Tuning an antibody against a bacterial dehydratase

The target is 4a-hydroxytetrahydrobiopterin dehydratase from Myxococcota: MAKKVDDDAIAAFLKGAEDWSREGDSIVRDFKAASDRDAVRAIGRIADLAIGANHHPELTWVYDSLHIVLSTHDVGGLTKKDLHLAGCIDDVLADTPSA

The starting antibody Fv, numbered sequentially along each chain: VH: QVQLQQPGAELVKPGASVRLSCKASGYDFTTGRIYWVRQRPGQGLQSIGGIITLSGKTNFNERFKTKATLTVDKSSSIAYLQLNSLTSEDSAVYYCTRKAVGSINPGFPYWGQGTLVTVSA VL: DIQMTQTTSSLSASLGDRVTISCRASQDILDYLNWYQQKPDGTVKLLIYYADNLQSGVSSRFSGSGSGTDYSLTIKNLEQEDIATYFCQQRFGRISTFGGGTKLEIK

This is the structural model for those sequences.
């Protein structure tokens, strides 16, 4: 059973991950790519990360824009897997041309 | 075959500036970041900061923000660390390093061989 | 900044021994802990990432353990090539920090 991360650790993480914000039991990030092709490439890379981590975000893709939500439903909150994957997603998006 | 090539040594005078190079090869230079790490003689490793090679956006250890400047030359695949107003306390080995892109691995598997900067009157 | 402490600065052991090197963080770093080997010539090599994952190409004689604030690197069946300084690194905070290092010598 995954262990829920406490609020102080989440706040400390978000201080270093400025593009993510907390919404209830989740962390969310929005990203606007330079093109829909760039967004699709980012989706593929994020999917590969999620499969490798055995932990999956909610992804919403509209044209050149991504909305990304991470949470661990089993615990009704955030776990280390959510925060680890958020950092990896930040690396993918840093390599993605943005608007 | 990712390689980060650094010159072996630089001898500089106090008060001068030096620009250290890190030549990247074996991958698309516009992916990921180049990080810089300092090691003073007999001491541990100390993070200086990093630069996103695509955008040029930087993230610094606050204690280095006036000492160091990070830049890239995308056409030549070189990252640069400039050190200003050198004193003997800046004598150290300076490494460039990077993580594997597209991986859940947050570690730094790729390191340059380091440049020994000696600040001497 | 998150302080990383390796209280043992130097350690002597014999070939074939098993050694454990400790690293403590000043706060919970949620397993954002990596281990590096620095050879006497200055060459740096990643050994362990996310506390207990073995880096590709690294001998299974190395292993990592721990969580929260307390982490360990274990080296079993020590070989001559293991003469090095071992550093832990946190990558939880915005600015990464390293432990002071533990120098391993083999008698």

All structures and binding outcomes here are computer predictions, not measurements.

Heavy-chain Val101 only grazes the target's Asp95. Is Val101Arg a predicted upgrade or downgrade? A downgrade, so the starting design remains the parent sequence, the best so far and the basis for comparison. The arginine forms salt bridges with Asp91 and Asp95, and packs and hydrogen bonds against Asp91. These contacts don't explain the loss, though heavy-chain Arg33 and Lys99 already pair with Asp91, and more positive charge may crowd the site.

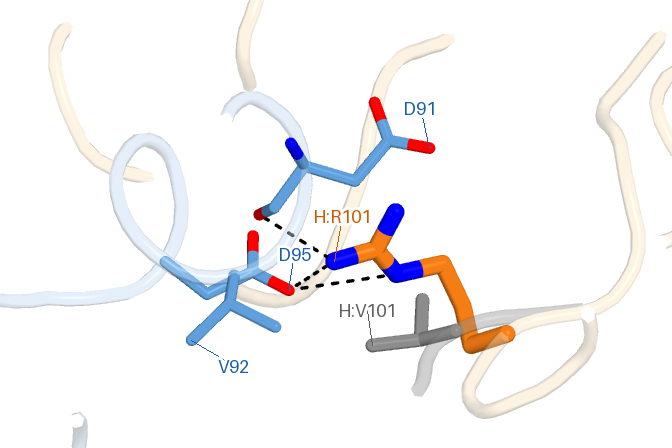
Heavy-chain Val101Arg, with the old side chain in gray, the new one in orange, and target Asp91, Val92 and Asp95 in blue. Dashes in these pictures mark polar contacts in a single prediction; a bond that most other predictions lack is treated as absent in the text.

Light-chain Phe92 packs against the target's Ala12 and Phe13. Does Phe92Tyr make the modelled binder stick better? No, worse. Tyrosine keeps the Phe13 contact and hydrogen bonds to the backbone of Ala9 and Phe13, but leaves Ala12. Elsewhere, contacts with target His84 grow while light-chain Leu30 loses target Lys80. Accommodating the hydroxyl may disturb a snug nonpolar fit.

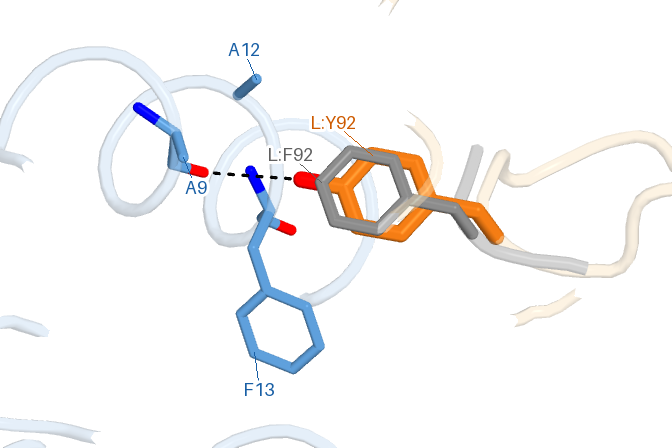
Light-chain Phe92Tyr with target Ala9, Ala12 and Phe13.

Heavy-chain Ser103 brushes the target's Leu49 and Cys88. Say we engineer in Ser103Asn: gain, loss or no real change in predicted binding? No real change. Asparagine is just as loosely engaged, so this looks like a swap of polar groups at the interface's edge.

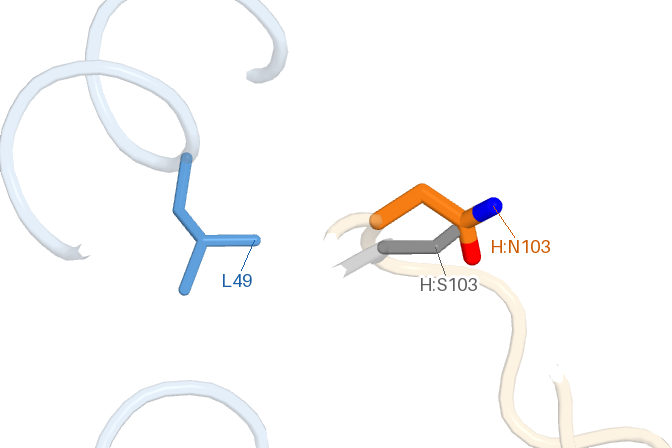
Heavy-chain Ser103Asn with target Leu49.

Heavy-chain Gly102 makes slight contact with the target's Leu49. True or false: Gly102Glu weakens predicted binding? False; it barely shifts. Glutamate packs against target Arg45 and forms a salt bridge, but a peripheral charge pair may only repay the cost of shedding water.

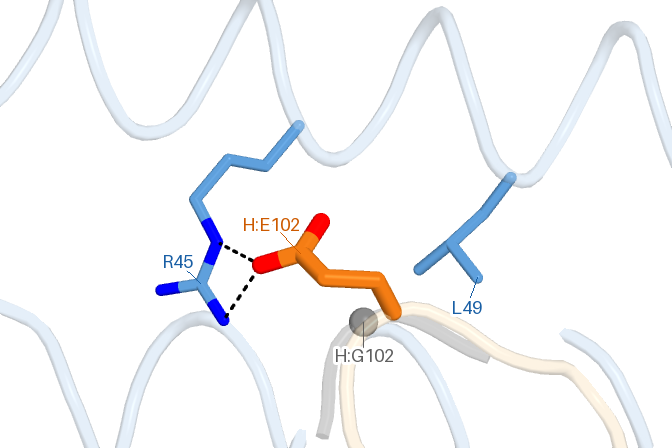
Heavy-chain Gly102Glu with target Arg45 and Leu49.

Heavy-chain Lys99 forms a salt bridge with the target's Asp91. Does Lys99Glu make the binder stickier in the model? No, far less sticky. The glutamate sits close to Asp91, and turning attraction into repulsion probably accounts for the large drop.

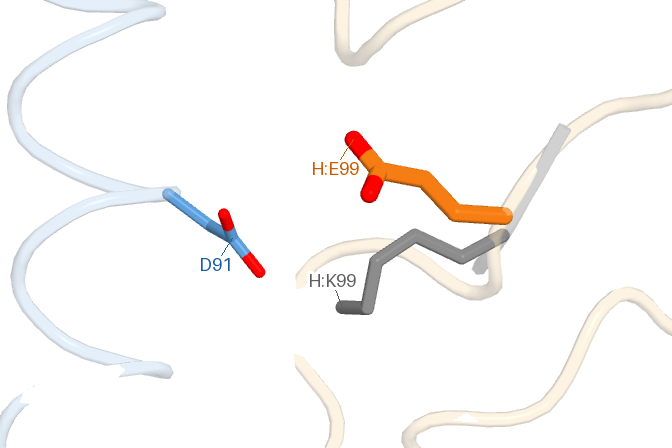
Heavy-chain Lys99Glu with target Asp91.

Light-chain Tyr50 rests against the target's His84. Should Tyr50Val count as a predicted gain-of-binding variant? No, it is neutral. The smaller valine hardly reaches His84, which suggests the ring contributes little.

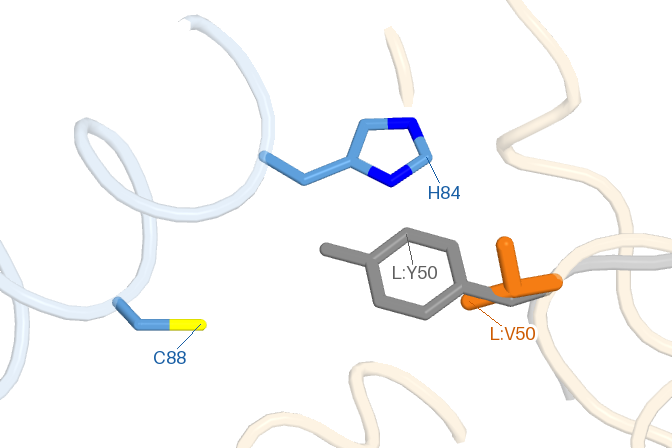
Light-chain Tyr50Val with target His84 and Cys88.

Light-chain Tyr32 packs on the target's His84 and hydrogen bonds to the backbone of Leu83 and His84. Is Tyr32Phe an upgrade or a downgrade for computed binding? An upgrade, and this variant becomes the parent sequence. Phenylalanine gives up the hydrogen bonds but packs against Phe13, Leu83 and His84. Without its hydroxyl, the ring probably settles better into this largely hydrophobic patch.

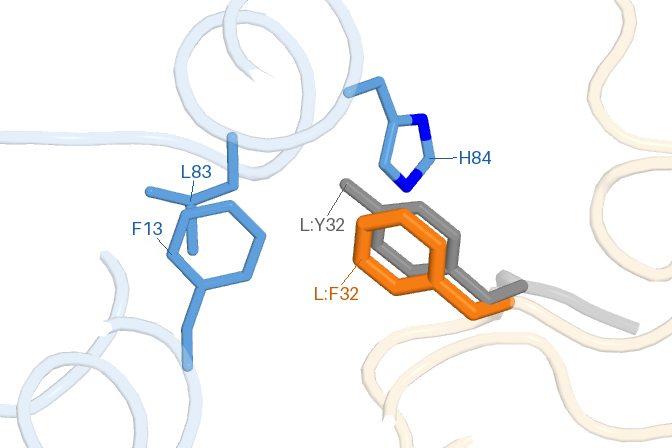
Light-chain Tyr32Phe with target Phe13, Leu83 and His84.

Heavy-chain Gly32 hydrogen bonds through its backbone to the target's Asp95. Does Gly32Lys improve predicted binding? No, it worsens it. The bond disappears, the lysine lands near the like charge of target Arg45, and heavy-chain Leu54 loses its packing on Asp95. New contacts elsewhere, with target Asp91 and His84, apparently cannot offset the repulsion and the loosened hold.

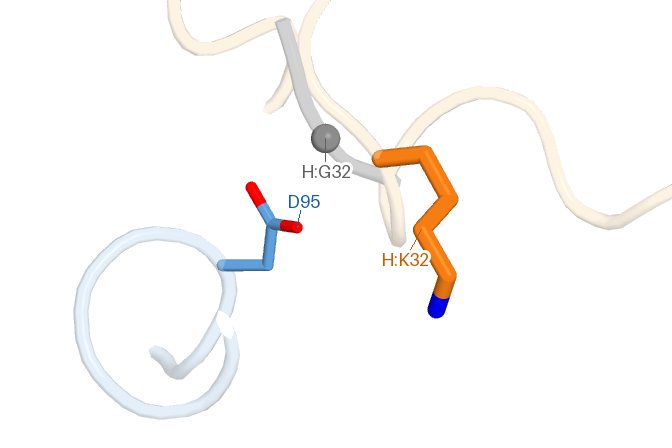
Heavy-chain Gly32Lys with target Asp95.

In the current parent sequence, heavy-chain Ser103 still skims the target's Leu49 and Cys88. Does Ser103Asn now bring a modelled gain, a loss or no real change? No real change. Asparagine stays on the margin, and added packing between heavy-chain Lys99 and target Asp91 brings no evident benefit.

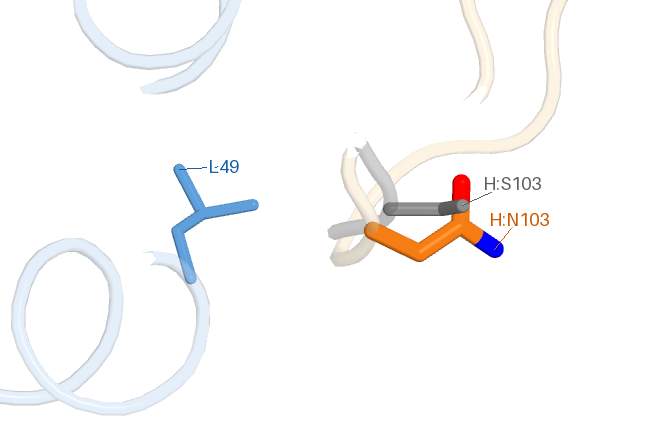
Heavy-chain Ser103Asn with target Leu49.

Back at heavy-chain Gly102, which just reaches the target's Leu49, is it true that Gly102Ile makes a weaker predicted binder? No, binding stays about level. Isoleucine packs against target Arg45, but that contact is probably too exposed to matter.

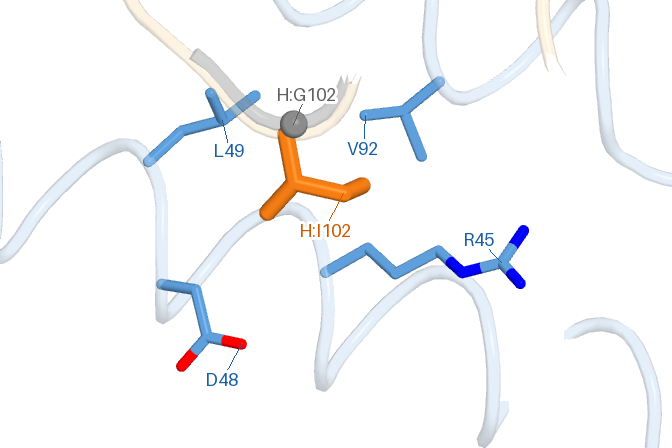
Heavy-chain Gly102Ile with target Arg45, Asp48, Leu49 and Val92.

Does Gly102Lys, replacing the same heavy-chain glycine beside target Leu49, make the modelled binder stickier? No, about equally sticky. Lysine only brushes Leu49. With acidic, hydrophobic and basic side chains all tolerated, this position likely has room to point into solvent.

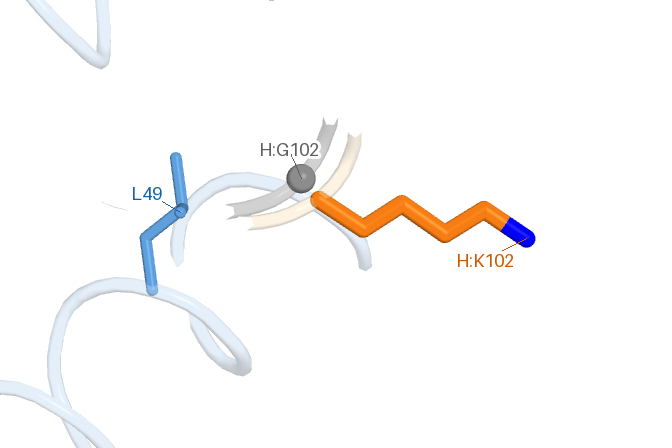
Heavy-chain Gly102Lys with target Leu49.

Heavy-chain Ile104 packs against the target's Ala53 and Cys88 in this parent sequence. Is Ile104Val expected to gain binding? No, it is neutral. The shorter valine keeps Cys88 and lets go of Ala53, suggesting that the Ala53 contact is dispensable.

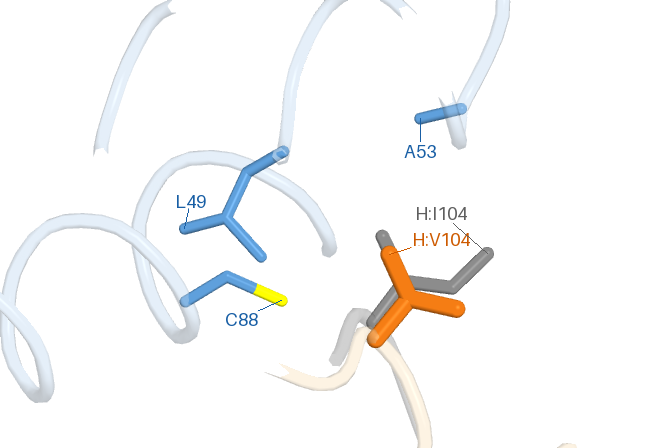
Heavy-chain Ile104Val with target Leu49, Ala53 and Cys88.

Light-chain Phe92 still lies across the target's Ala12 and Phe13. Is Phe92Ile a predicted upgrade or downgrade? A downgrade. Isoleucine holds Phe13 but loses Ala12, just as tyrosine did, and extra packing of heavy-chain Lys99 on target Asp91 doesn't rescue it. The site seems to need phenylalanine's flat, nonpolar shape.

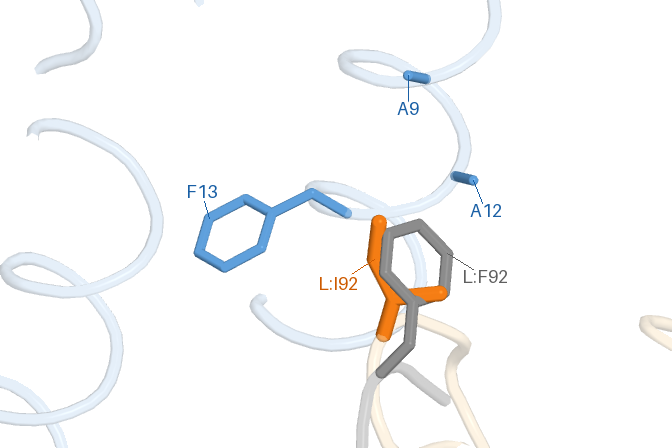
Light-chain Phe92Ile with target Ala9, Ala12 and Phe13.

Light-chain Leu30 packs on the target's Val5 and Ala9, and its backbone hydrogen bonds to His84. Does Leu30Ile help the binder stick in the model? Yes, and it joins Tyr32Phe in the new parent sequence. Isoleucine keeps Val5 and the hydrogen bond while trading Ala9 for Lys80 and Leu83. Branching closer to the backbone probably places the same hydrophobic bulk more snugly against that helix.

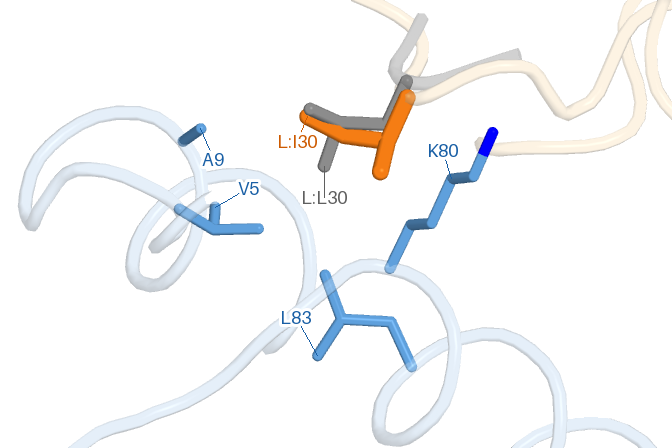
Light-chain Leu30Ile with target Val5, Ala9, Lys80 and Leu83.

Heavy-chain Pro109 has no consistent contact with the target. Say we introduce Pro109Asp: gain, loss or no change in computed binding? Loss. Aspartate makes no lasting contact either, while heavy-chain Lys99 and light-chain Ile30 add packing on target Asp91 and Ala9, respectively. The contacts don't account for the result; proline may help shape the CDR-H3 loop.

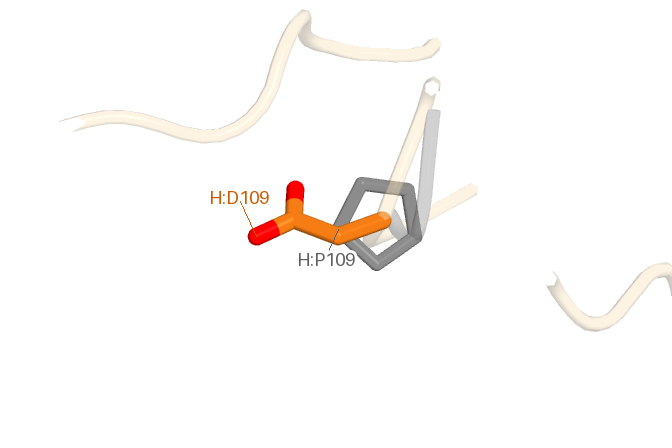
Close-up of heavy-chain Pro109Asp, with no target residue near enough to be drawn.

Heavy-chain Pro106 also lacks a stable hold on the target. True or false: Pro106Lys weakens predicted binding? True, and by a lot. Lysine packs on target Cys88 and forms a salt bridge with Asp91, which looks favorable in isolation. The cost may lie in losing proline's rigidity or, as with Val101Arg, in crowding positive charge around Asp91.

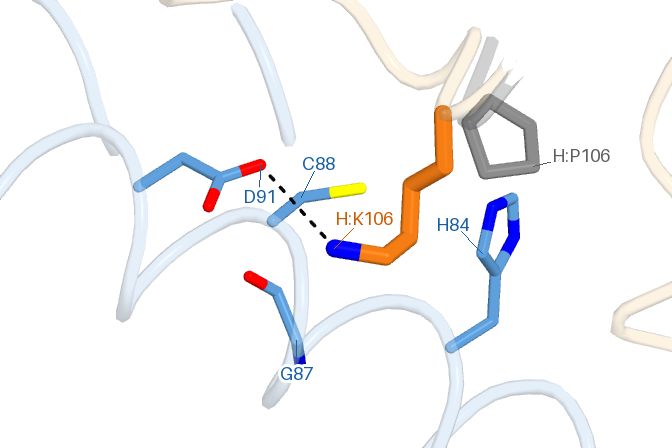
Heavy-chain Pro106Lys with target His84, Gly87, Cys88 and Asp91.

With both light-chain substitutions in place, heavy-chain Ser103 remains in glancing contact with the target's Leu49 and Cys88. Does Ser103Asn make this binder stickier, as modelled? No, about the same. Asparagine again only skims those residues, and the parent sequence stands.

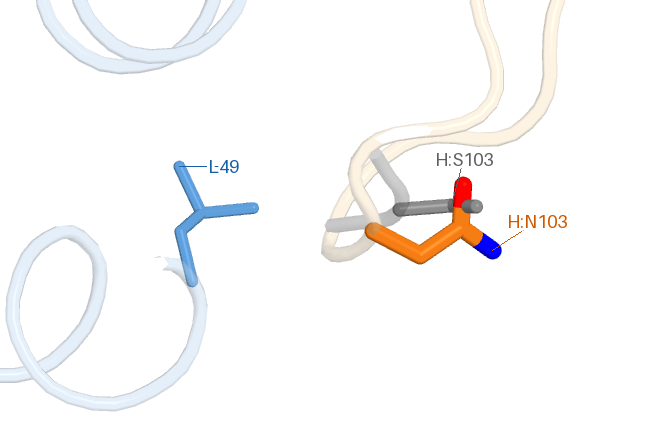
Heavy-chain Ser103Asn with target Leu49.

The best design overall carries light-chain Tyr32Phe and Leu30Ile. It is predicted to bind far better than the starting antibody, with a confidently modelled interface.

Its sequence is: VH: QVQLQQPGAELVKPGASVRLSCKASGYDFTTGRIYWVRQRPGQGLQSIGGIITLSGKTNFNERFKTKATLTVDKSSSIAYLQLNSLTSEDSAVYYCTRKAVGSINPGFPYWGQGTLVTVSA VL: DIQMTQTTSSLSASLGDRVTISCRASQDIIDFLNWYQQKPDGTVKLLIYYADNLQSGVSSRFSGSGSGTDYSLTIKNLEQEDIATYFCQQRFGRISTFGGGTKLEIK

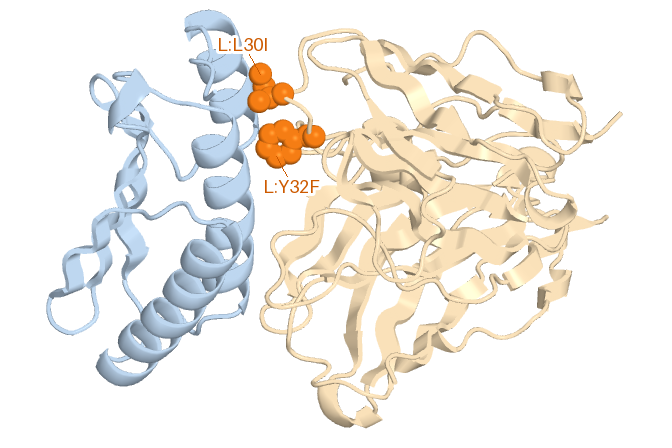
The final complex, with the target in pale blue, the binder in pale orange, and the side chains changed by light-chain Leu30Ile and Tyr32Phe as orange spheres.

For this target, the predictions favor well-fitted nonpolar side chains on the light chain: Ile30 against target Val5, Lys80 and Leu83, Phe32 against Phe13, Leu83 and His84, and Phe92 across Ala12 and Phe13. Phenylalanine is preferred to tyrosine at both aromatic positions, despite tyrosine's hydrogen bonds. Light-chain Asp31 also pairs with target Lys80, though its importance is untested.

On the heavy chain, they favor keeping positive Lys99 opposite target Asp91 and little Gly32 beside Asp95. Arg33 pairs with Asp91 too, and Ile52 and Leu54 pack on Ala94 and Asp95, but none of these is varied here. Heavy-chain 104 accepts isoleucine or valine against target Cys88, while heavy-chain 102 and 103 and light-chain 50 tolerate the substitutions tried without gaining from them.

The predictions argue against placing like charges near target Asp91 or Arg45, adding basic residues that reach for the already paired Asp91, and swapping heavy-chain Pro106 or Pro109 for charged residues. On this surface, they reward hydrophobic fit more than extra salt bridges or hydrogen bonds.